Designing an antibody against a MafI family immunity protein

The target is a MafI family immunity protein from Sphingomonas, possibly just one domain of it. The binder is an antibody Fv, with VH and VL each numbered sequentially. Nothing here is measured: every structure and effect is a prediction.

Target sequence: MNDIAHRVRTLGLGFTDRIESWRLGFALEYIDFNELPLAFETLYTYIDEYSEKISSTEFRELNELSQLLNTPLNSVTRGGLTDLISDQD

Starting design: VH: EVQLVESGGGLVQPGGSLRLSCAASGFTSSDLEDHWVRQAPGKGLEWVASIYKARGSTSYADSVKGRFTISADTSKNTAYLQMNSLRAEDTAVYYCARVGVEIIGGIEEPSVYWGQGTLVTVSS VL: DIQMTQSPSSLSASVGDRVTITCRASQSIRNALAWYQQKPGKAPKLLIYSASSLSSGVPSRFSGSRSGTDFTLTISSLQPEDFATYYCQQEYSLRYTFGQGTKVEIK

Folding the sequences together gives this model.
């Protein structure tokens, strides 16, 4: 659980160049209240709504965390996230 | 009552140093960021520096980078701007601003509070 | 570095007029744009966040929109208390650049 929480926080802080910092702060604050699934759900919703792009590495992390937290990405969010992938790794 | 109070402004010679403080009180919302924004007499707003407290990340306008340092002391609920190597063009009213998040009607939105400003005059 | 080009620098209008102010970002900032109102001798007040979201307590005559890197603040029917200077501010990538400002004056 601490490793997963660290991964969620690390993922979220990686978006400070793409998403308004107050939104990231709001999402990640849930970790401090022991609401890790809600933190992740809030974060991926913001990534889907507000980020222009994600890396394929970030997309894999989102899917792995989704499984680990039993917080499935819905079909609209998953489709939107796939459309954001913009790197060549 | 939510309040931000700047202090530490004044008259200083070119090349001098000054430290501004921004003391916060009465906040019950999330506290995510502190900012310094300046306004030269009769001019527009210019962003100076920011600190994103969760990450400890700082950022600076190009005009002040290397000369100014933003910091925060959470135990005193106070943000600071250390200004070194001051120049005449740094003359301005300096505002601090604090950004947090409030939930209103079940919807999150940013909360931005501003101080009254403190005047810094850099003159021979 | 992201630059915000705001226009016009000033305008004169009458009570009841529709007022439009624009900002252009030098690169994509998605919706990470705020609009502020500042009256003489006062600190700025947040009107719009995330390009089009109305801050709580702000009258509904204010609205914001985005088309690509072009952002617009609209006052649908100008009121006496709206004579002020307006600024856009981008909030992308932990840099918080302001536009140059638009002074709205009584005609």

The site includes a helical stretch of the target, from Ser21 to Asp32, that displays aromatic Trp22 and Phe26. Beside it lie a charged loop, Thr16 to Glu20, and residues Leu13, Tyr46 and Glu52. Each mutant is made from the current lead and compared with it. Binder residues are marked VH or VL; all others are the target's.

1. Problem: VH Ile103 rests on Phe26, and VL Tyr92 on Asp17 and Arg18. What follows from VH p.Ile103Val with VL p.Tyr92Arg? Solution: The mutant ranks higher and becomes the current lead. VH Val103 still meets Phe26. VL Arg92 lies against Arg18, hydrogen-bonds to the Asp17 backbone and forms a salt bridge with Glu52. A positive charge plausibly suits these acidic surroundings, but neither change can be credited alone.

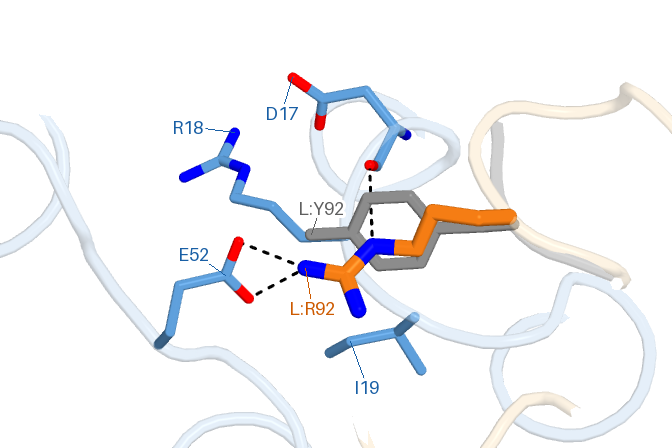
VL p.Tyr92Arg beside Asp17, Arg18, Ile19 and Glu52, with the old side chain gray, the new one orange and target residues blue. Here and below, any dashes link polar atoms that lie close in one sampled model; a bond that most other predictions lack is treated as absent in the text.

2. Problem: VH Arg55 touches Leu13 and hydrogen-bonds to its backbone and to Thr16. How does VH p.Arg55Leu fare? Solution: It is predicted to bind better and is carried forward. VH Leu55 gives up those bonds but nestles against Leu13 and Leu24, while VH Glu33 gains a bond to the Trp22 backbone. This leucine patch probably prefers a nonpolar partner long enough to span it.

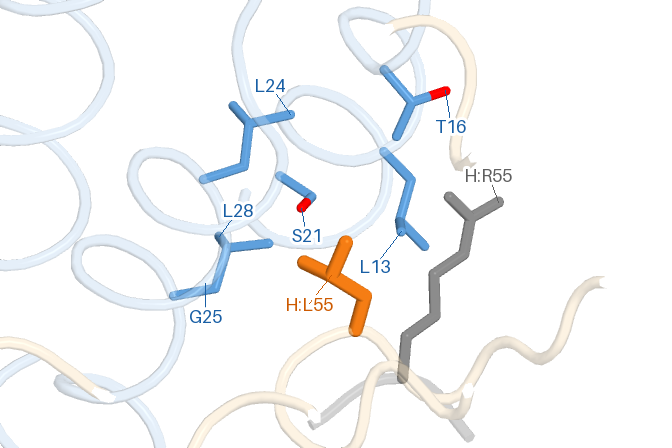
VH p.Arg55Leu near Leu13, Thr16 and Leu24, with the old binder laid onto the new pose.

3. Problem: VH Tyr52 lies against Ser21. What does VH p.Tyr52Lys do? Solution: The mutant ranks lower and is dropped. VH Lys52 also reaches Ser21, so the contacts explain little. A flexible, charged chain may fill this space less well than a flat ring.

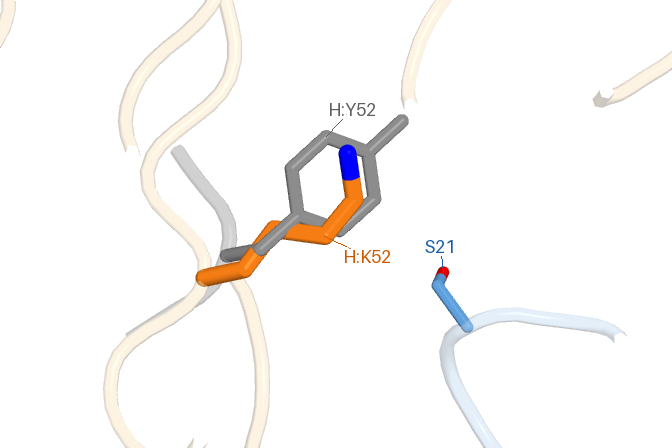
VH p.Tyr52Lys next to Ser21.

4. Problem: VH Ala54 sits on Gly25, and VH Val103 now only grazes Phe26. What comes of VH p.Ala54Ser with VH p.Val103Thr? Solution: The ranking is about the same, so the current lead stays. VH Ser54 touches Gly25, Leu28 and Glu29, and its backbone bonds to Arg9. VH Thr103 has no lasting contact, and VH Glu108 loses Trp22 and Tyr46. Gains and losses may cancel.

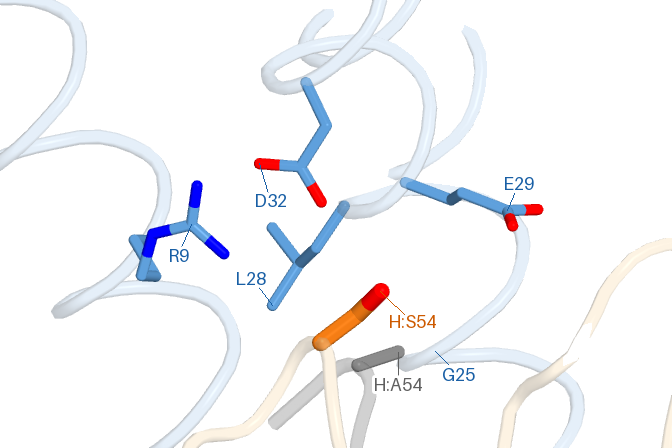
VH p.Ala54Ser near Arg9, Gly25, Leu28 and Glu29.

5. Problem: VH Ser30 hydrogen-bonds to Glu29, and VH Val101 contacts Trp22 and Phe26. How do VH p.Ser30Asn and VH p.Val101Trp perform together? Solution: Predicted binding is far worse, and both are discarded. VH Asn30 lets go of Glu29. VH Trp101 spreads over Trp22, Gly25, Phe26 and Glu29, but VH Leu32 loses Phe26 and Glu29, and VH Glu33 its Trp22 backbone bond. The large ring may crowd its neighbours, though its effect is not isolated.

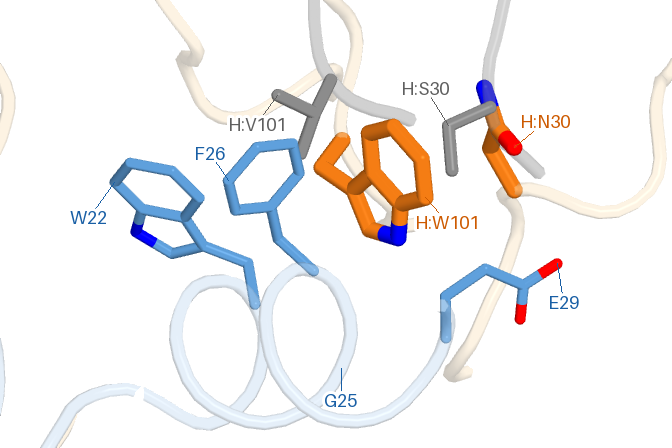
VH p.Val101Trp and VH p.Ser30Asn with Trp22, Gly25, Phe26 and Glu29.

6. Problem: VL Arg92 touches Asp17 and Arg18, bonds to the Asp17 backbone and pairs with Glu52. What is the effect of VL p.Arg92Leu? Solution: The two rank about level, and arginine stays. VL Leu92 lacks the polar bonds but lies along Asp17, Arg18 and Ile19. Packing apparently compensates, suggesting that the salt bridge is dispensable.

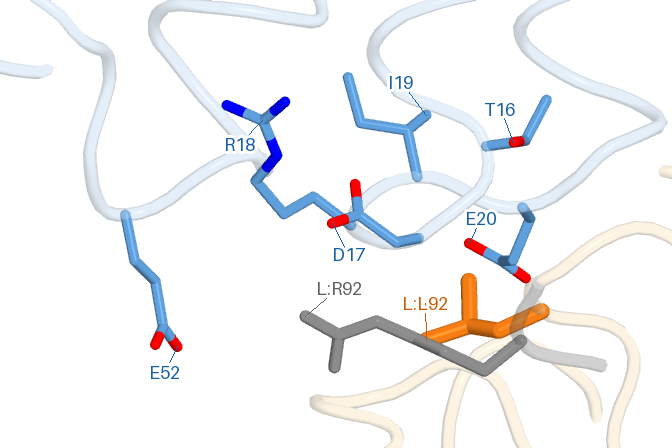
VL p.Arg92Leu near Asp17, Arg18, Ile19 and Glu52.

7. Problem: VL Asn31 brushes Glu20, and VL Ser50 hydrogen-bonds to Glu20 and Arg23. What happens with VL p.Asn31Ala plus VL p.Ser50Asn? Solution: This pair ranks lower and is set aside. VL Ala31 makes no stable contact, VL Asn50 only skims Glu20, Arg23 and Tyr50, and VL Tyr49 leaves Trp22. Losing the compact hydroxyl's bonds is a plausible cause, although either change could contribute.

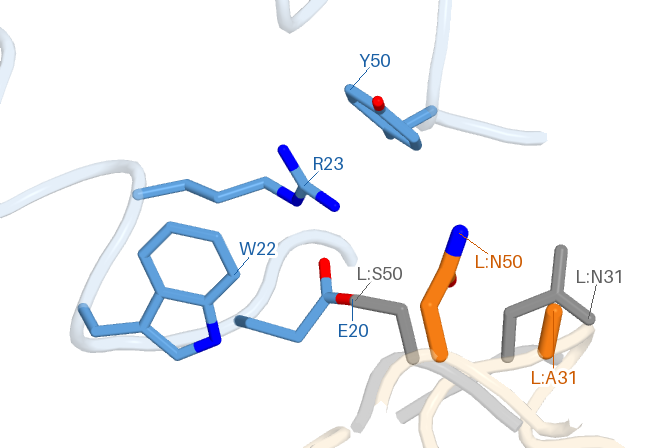
VL p.Ser50Asn and VL p.Asn31Ala with Glu20, Trp22, Arg23 and Tyr50.

8. Problem: VL Glu91 hydrogen-bonds to Ser21, while VL Arg92 engages Asp17, Arg18 and Glu52. Where do VL p.Glu91Thr and VL p.Arg92Tyr leave the design? Solution: It ranks much as before, and neither is kept. VL Thr91 bonds to Glu20. VL Tyr92 holds Asp17 and its backbone but loses Arg18 and Glu52, and VL Ser93 loses its backbone bond to Thr16. A neutral partner for acidic Glu20 may offset these losses.

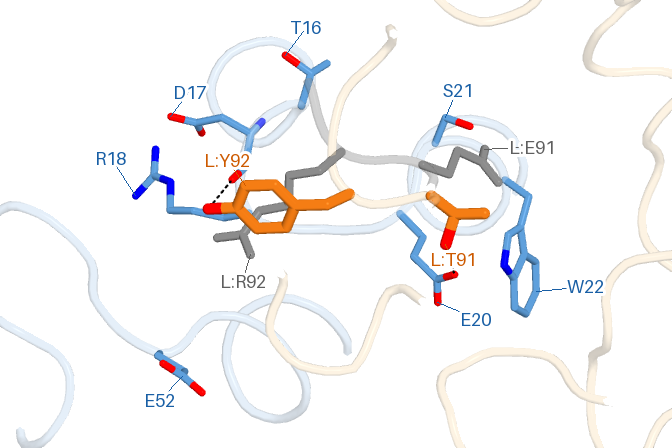
VL p.Arg92Tyr and VL p.Glu91Thr near Asp17, Glu20, Ser21 and Glu52.

9. Problem: VH Leu55 contacts Leu13 and Leu24. How does VH p.Leu55Val compare? Solution: It ranks far lower, so leucine remains. VH Val55 touches Leu13 but no longer Leu24. Being nonpolar seems insufficient here: valine is shorter and branches close to the backbone, so it probably cannot span the patch.

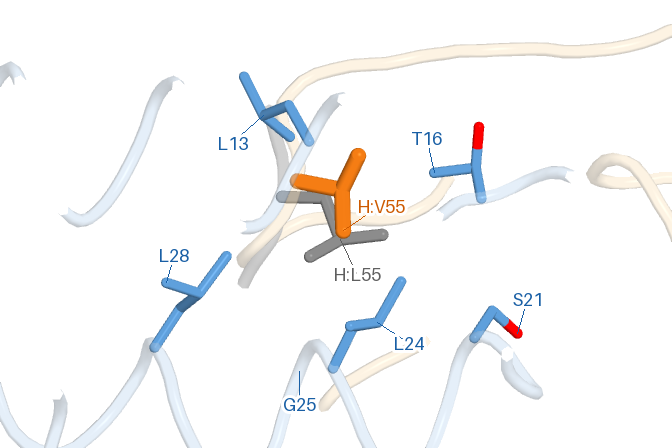
VH p.Leu55Val near Leu13 and Leu24.

10. Problem: VL Ala32 makes only glancing contact with Glu20. What does VL p.Ala32Ser bring? Solution: Predicted binding is essentially unchanged, and alanine is retained. VL Ser32 settles against Glu20 without a hydrogen bond, so the hydroxyl seems to fit while adding little.

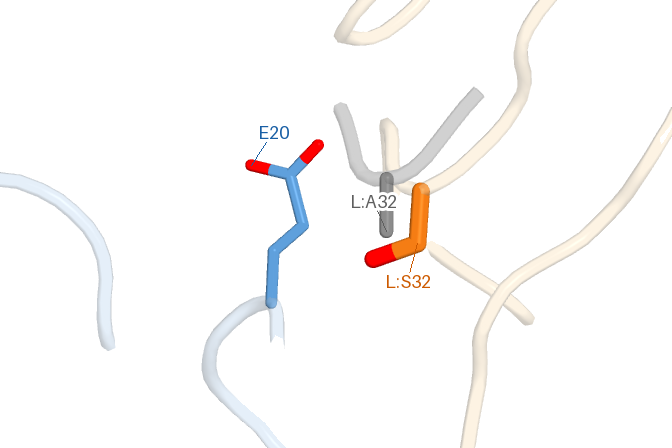
VL p.Ala32Ser beside Glu20.

11. Problem: VH Asp31 grazes Glu29, as VL Ala32 does Glu20. What results from VH p.Asp31Asn with VL p.Ala32Arg? Solution: The mutant is predicted to bind far worse and is dropped. The antibody takes a different pose, with VH Asn31 lacking a steady partner and VL Arg32 touching Gly79 and Gly80 and forming a salt bridge with Asp83. Arginine may be too large for the original spot, but the paired changes leave the cause uncertain.

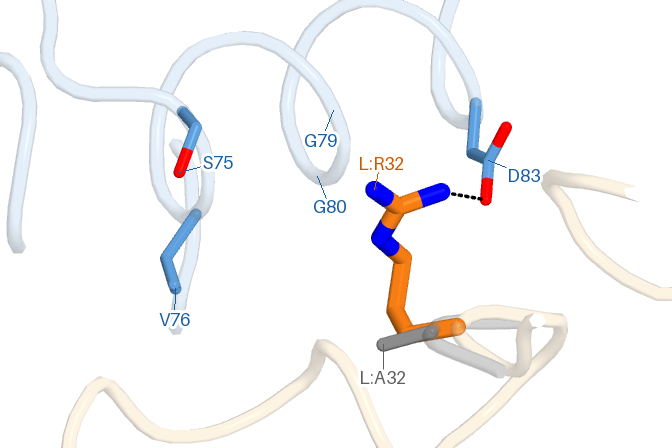
VL p.Ala32Arg near Gly79, Gly80 and Asp83, with the old binder laid onto the new pose.

12. Problem: VH Ser30 donates a hydrogen bond to Glu29. What is the result of VH p.Ser30Val? Solution: The ranking holds roughly steady, and serine stays. VH Val30 leans on Glu29 instead, suggesting that close packing can replace this bond.

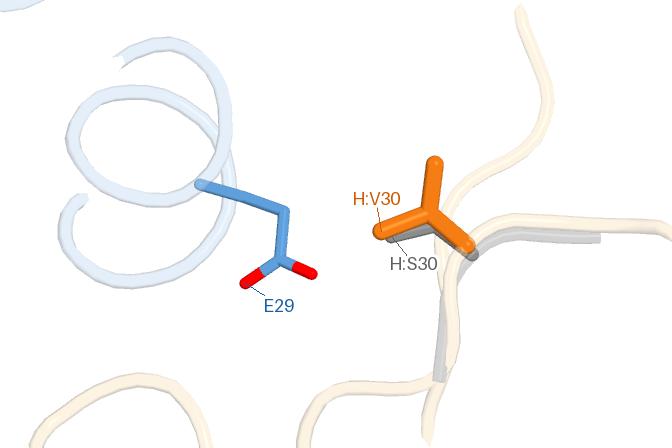
VH p.Ser30Val beside Glu29.

13. Problem: VH Ser30 bonds to Glu29, and framework residue VL Tyr49 rests on Trp22. How do VH p.Ser30Ala and VL p.Tyr49Lys fare? Solution: They rank lower and are not carried forward. VH Ala30 scarcely reaches Glu29, VL Lys49 finds no stable partner, and VL Ser50 loses its bonds to Glu20 and Arg23. The tyrosine ring may both cover Trp22 and steady its neighbour, though weaker contact with Glu29 could also matter.

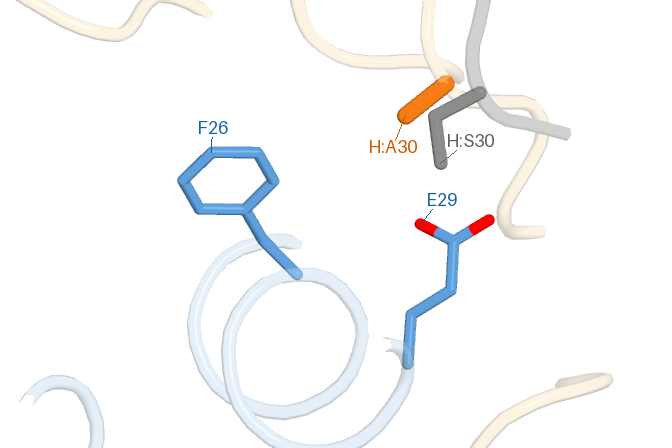
VH p.Ser30Ala near Phe26 and Glu29.

14. Problem: VH Ala54 sits on Gly25, while VL Arg30 forms a salt bridge with Glu52 and bonds to the Tyr50 backbone. What follows from VH p.Ala54Ile with VL p.Arg30Gly? Solution: The mutant is predicted to bind better and becomes the current lead. VH Ile54 covers Gly25, Leu28 and Glu29, and VL Gly30 bonds to Glu52 through its backbone. Gly25, having no side chain, likely leaves room for nonpolar bulk, but the gain belongs to the pair.

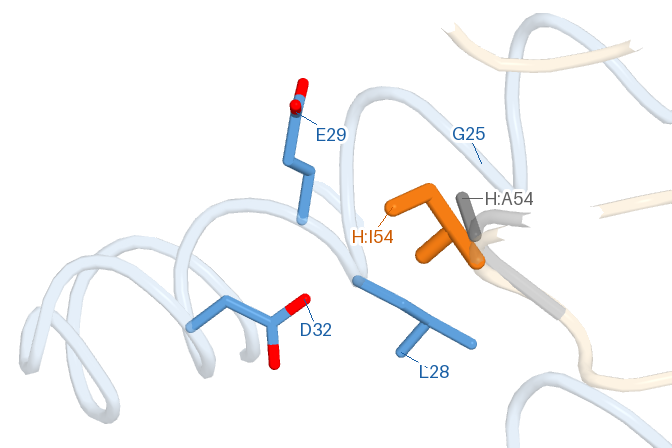
VH p.Ala54Ile near Gly25, Leu28, Glu29 and Asp32.

15. Problem: VH Ile54 contacts Gly25, Leu28 and Glu29, and VH Val101 contacts Trp22 and Phe26. What do VH p.Ile54Val and VH p.Val101Ile do? Solution: The mutant ranks about equally, so the current lead stands. Both new residues keep the same partners, suggesting that either branched side chain can serve at these positions.

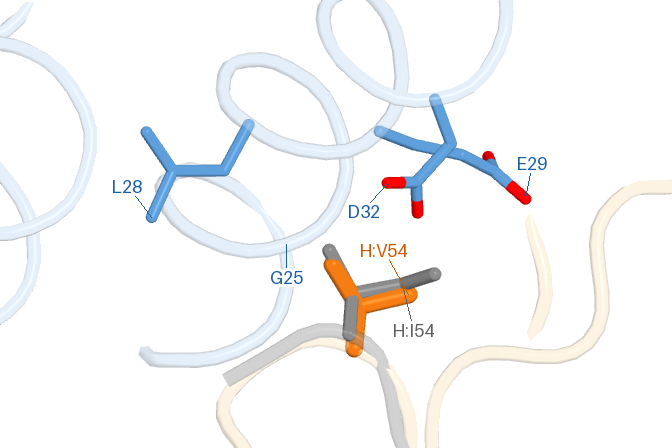
VH p.Ile54Val near Gly25, Leu28, Glu29 and Asp32.

The best design overall is mutant 14, carrying VH p.Ala54Ile, p.Arg55Leu and p.Ile103Val, and VL p.Arg30Gly and p.Tyr92Arg. It ranks far higher than the start, and its interface is predicted with confidence.

Final design: VH: EVQLVESGGGLVQPGGSLRLSCAASGFTSSDLEDHWVRQAPGKGLEWVASIYKILGSTSYADSVKGRFTISADTSKNTAYLQMNSLRAEDTAVYYCARVGVEVIGGIEEPSVYWGQGTLVTVSS VL: DIQMTQSPSSLSASVGDRVTITCRASQSIGNALAWYQQKPGKAPKLLIYSASSLSSGVPSRFSGSRSGTDFTLTISSLQPEDFATYYCQQERSLRYTFGQGTKVEIK

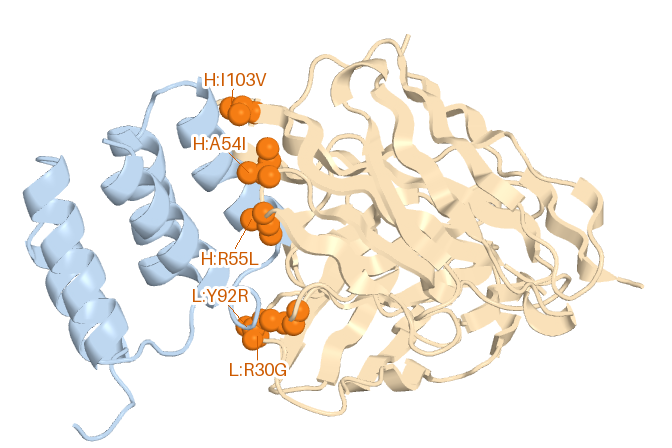
The whole final complex, with the target pale blue, the binder pale orange and side chains that differ from the start as orange spheres.

The predictions favor nonpolar side chains of the right size along the target's helical face. The clearest case is leucine at VH 55, spanning Leu13 and Leu24. Isoleucine or valine suits VH 54 over Gly25 and Leu28, and VH 101 against Trp22 and Phe26. Tyrosine is favored at VH 52 beside Ser21, and probably at VL 49 on Trp22.

Around this core, the best model keeps hydrogen bonds from VH Glu33 to Ser21 and the Trp22 backbone, VH Glu108 to Tyr46, and VL Ser50 to Glu20 and Arg23. Other spots appear more tolerant: VH 30 accepts serine or valine, VL 32 alanine or serine, and VL 92 arginine or leucine. Neither arginine salt bridge to Glu52 appears essential.

The predictions disfavor valine or arginine at VH 55 and lysine at VH 52. On the weaker evidence of paired changes, they also argue against tryptophan at VH 101, arginine at VL 32, lysine at VL 49 and asparagine at VL 50.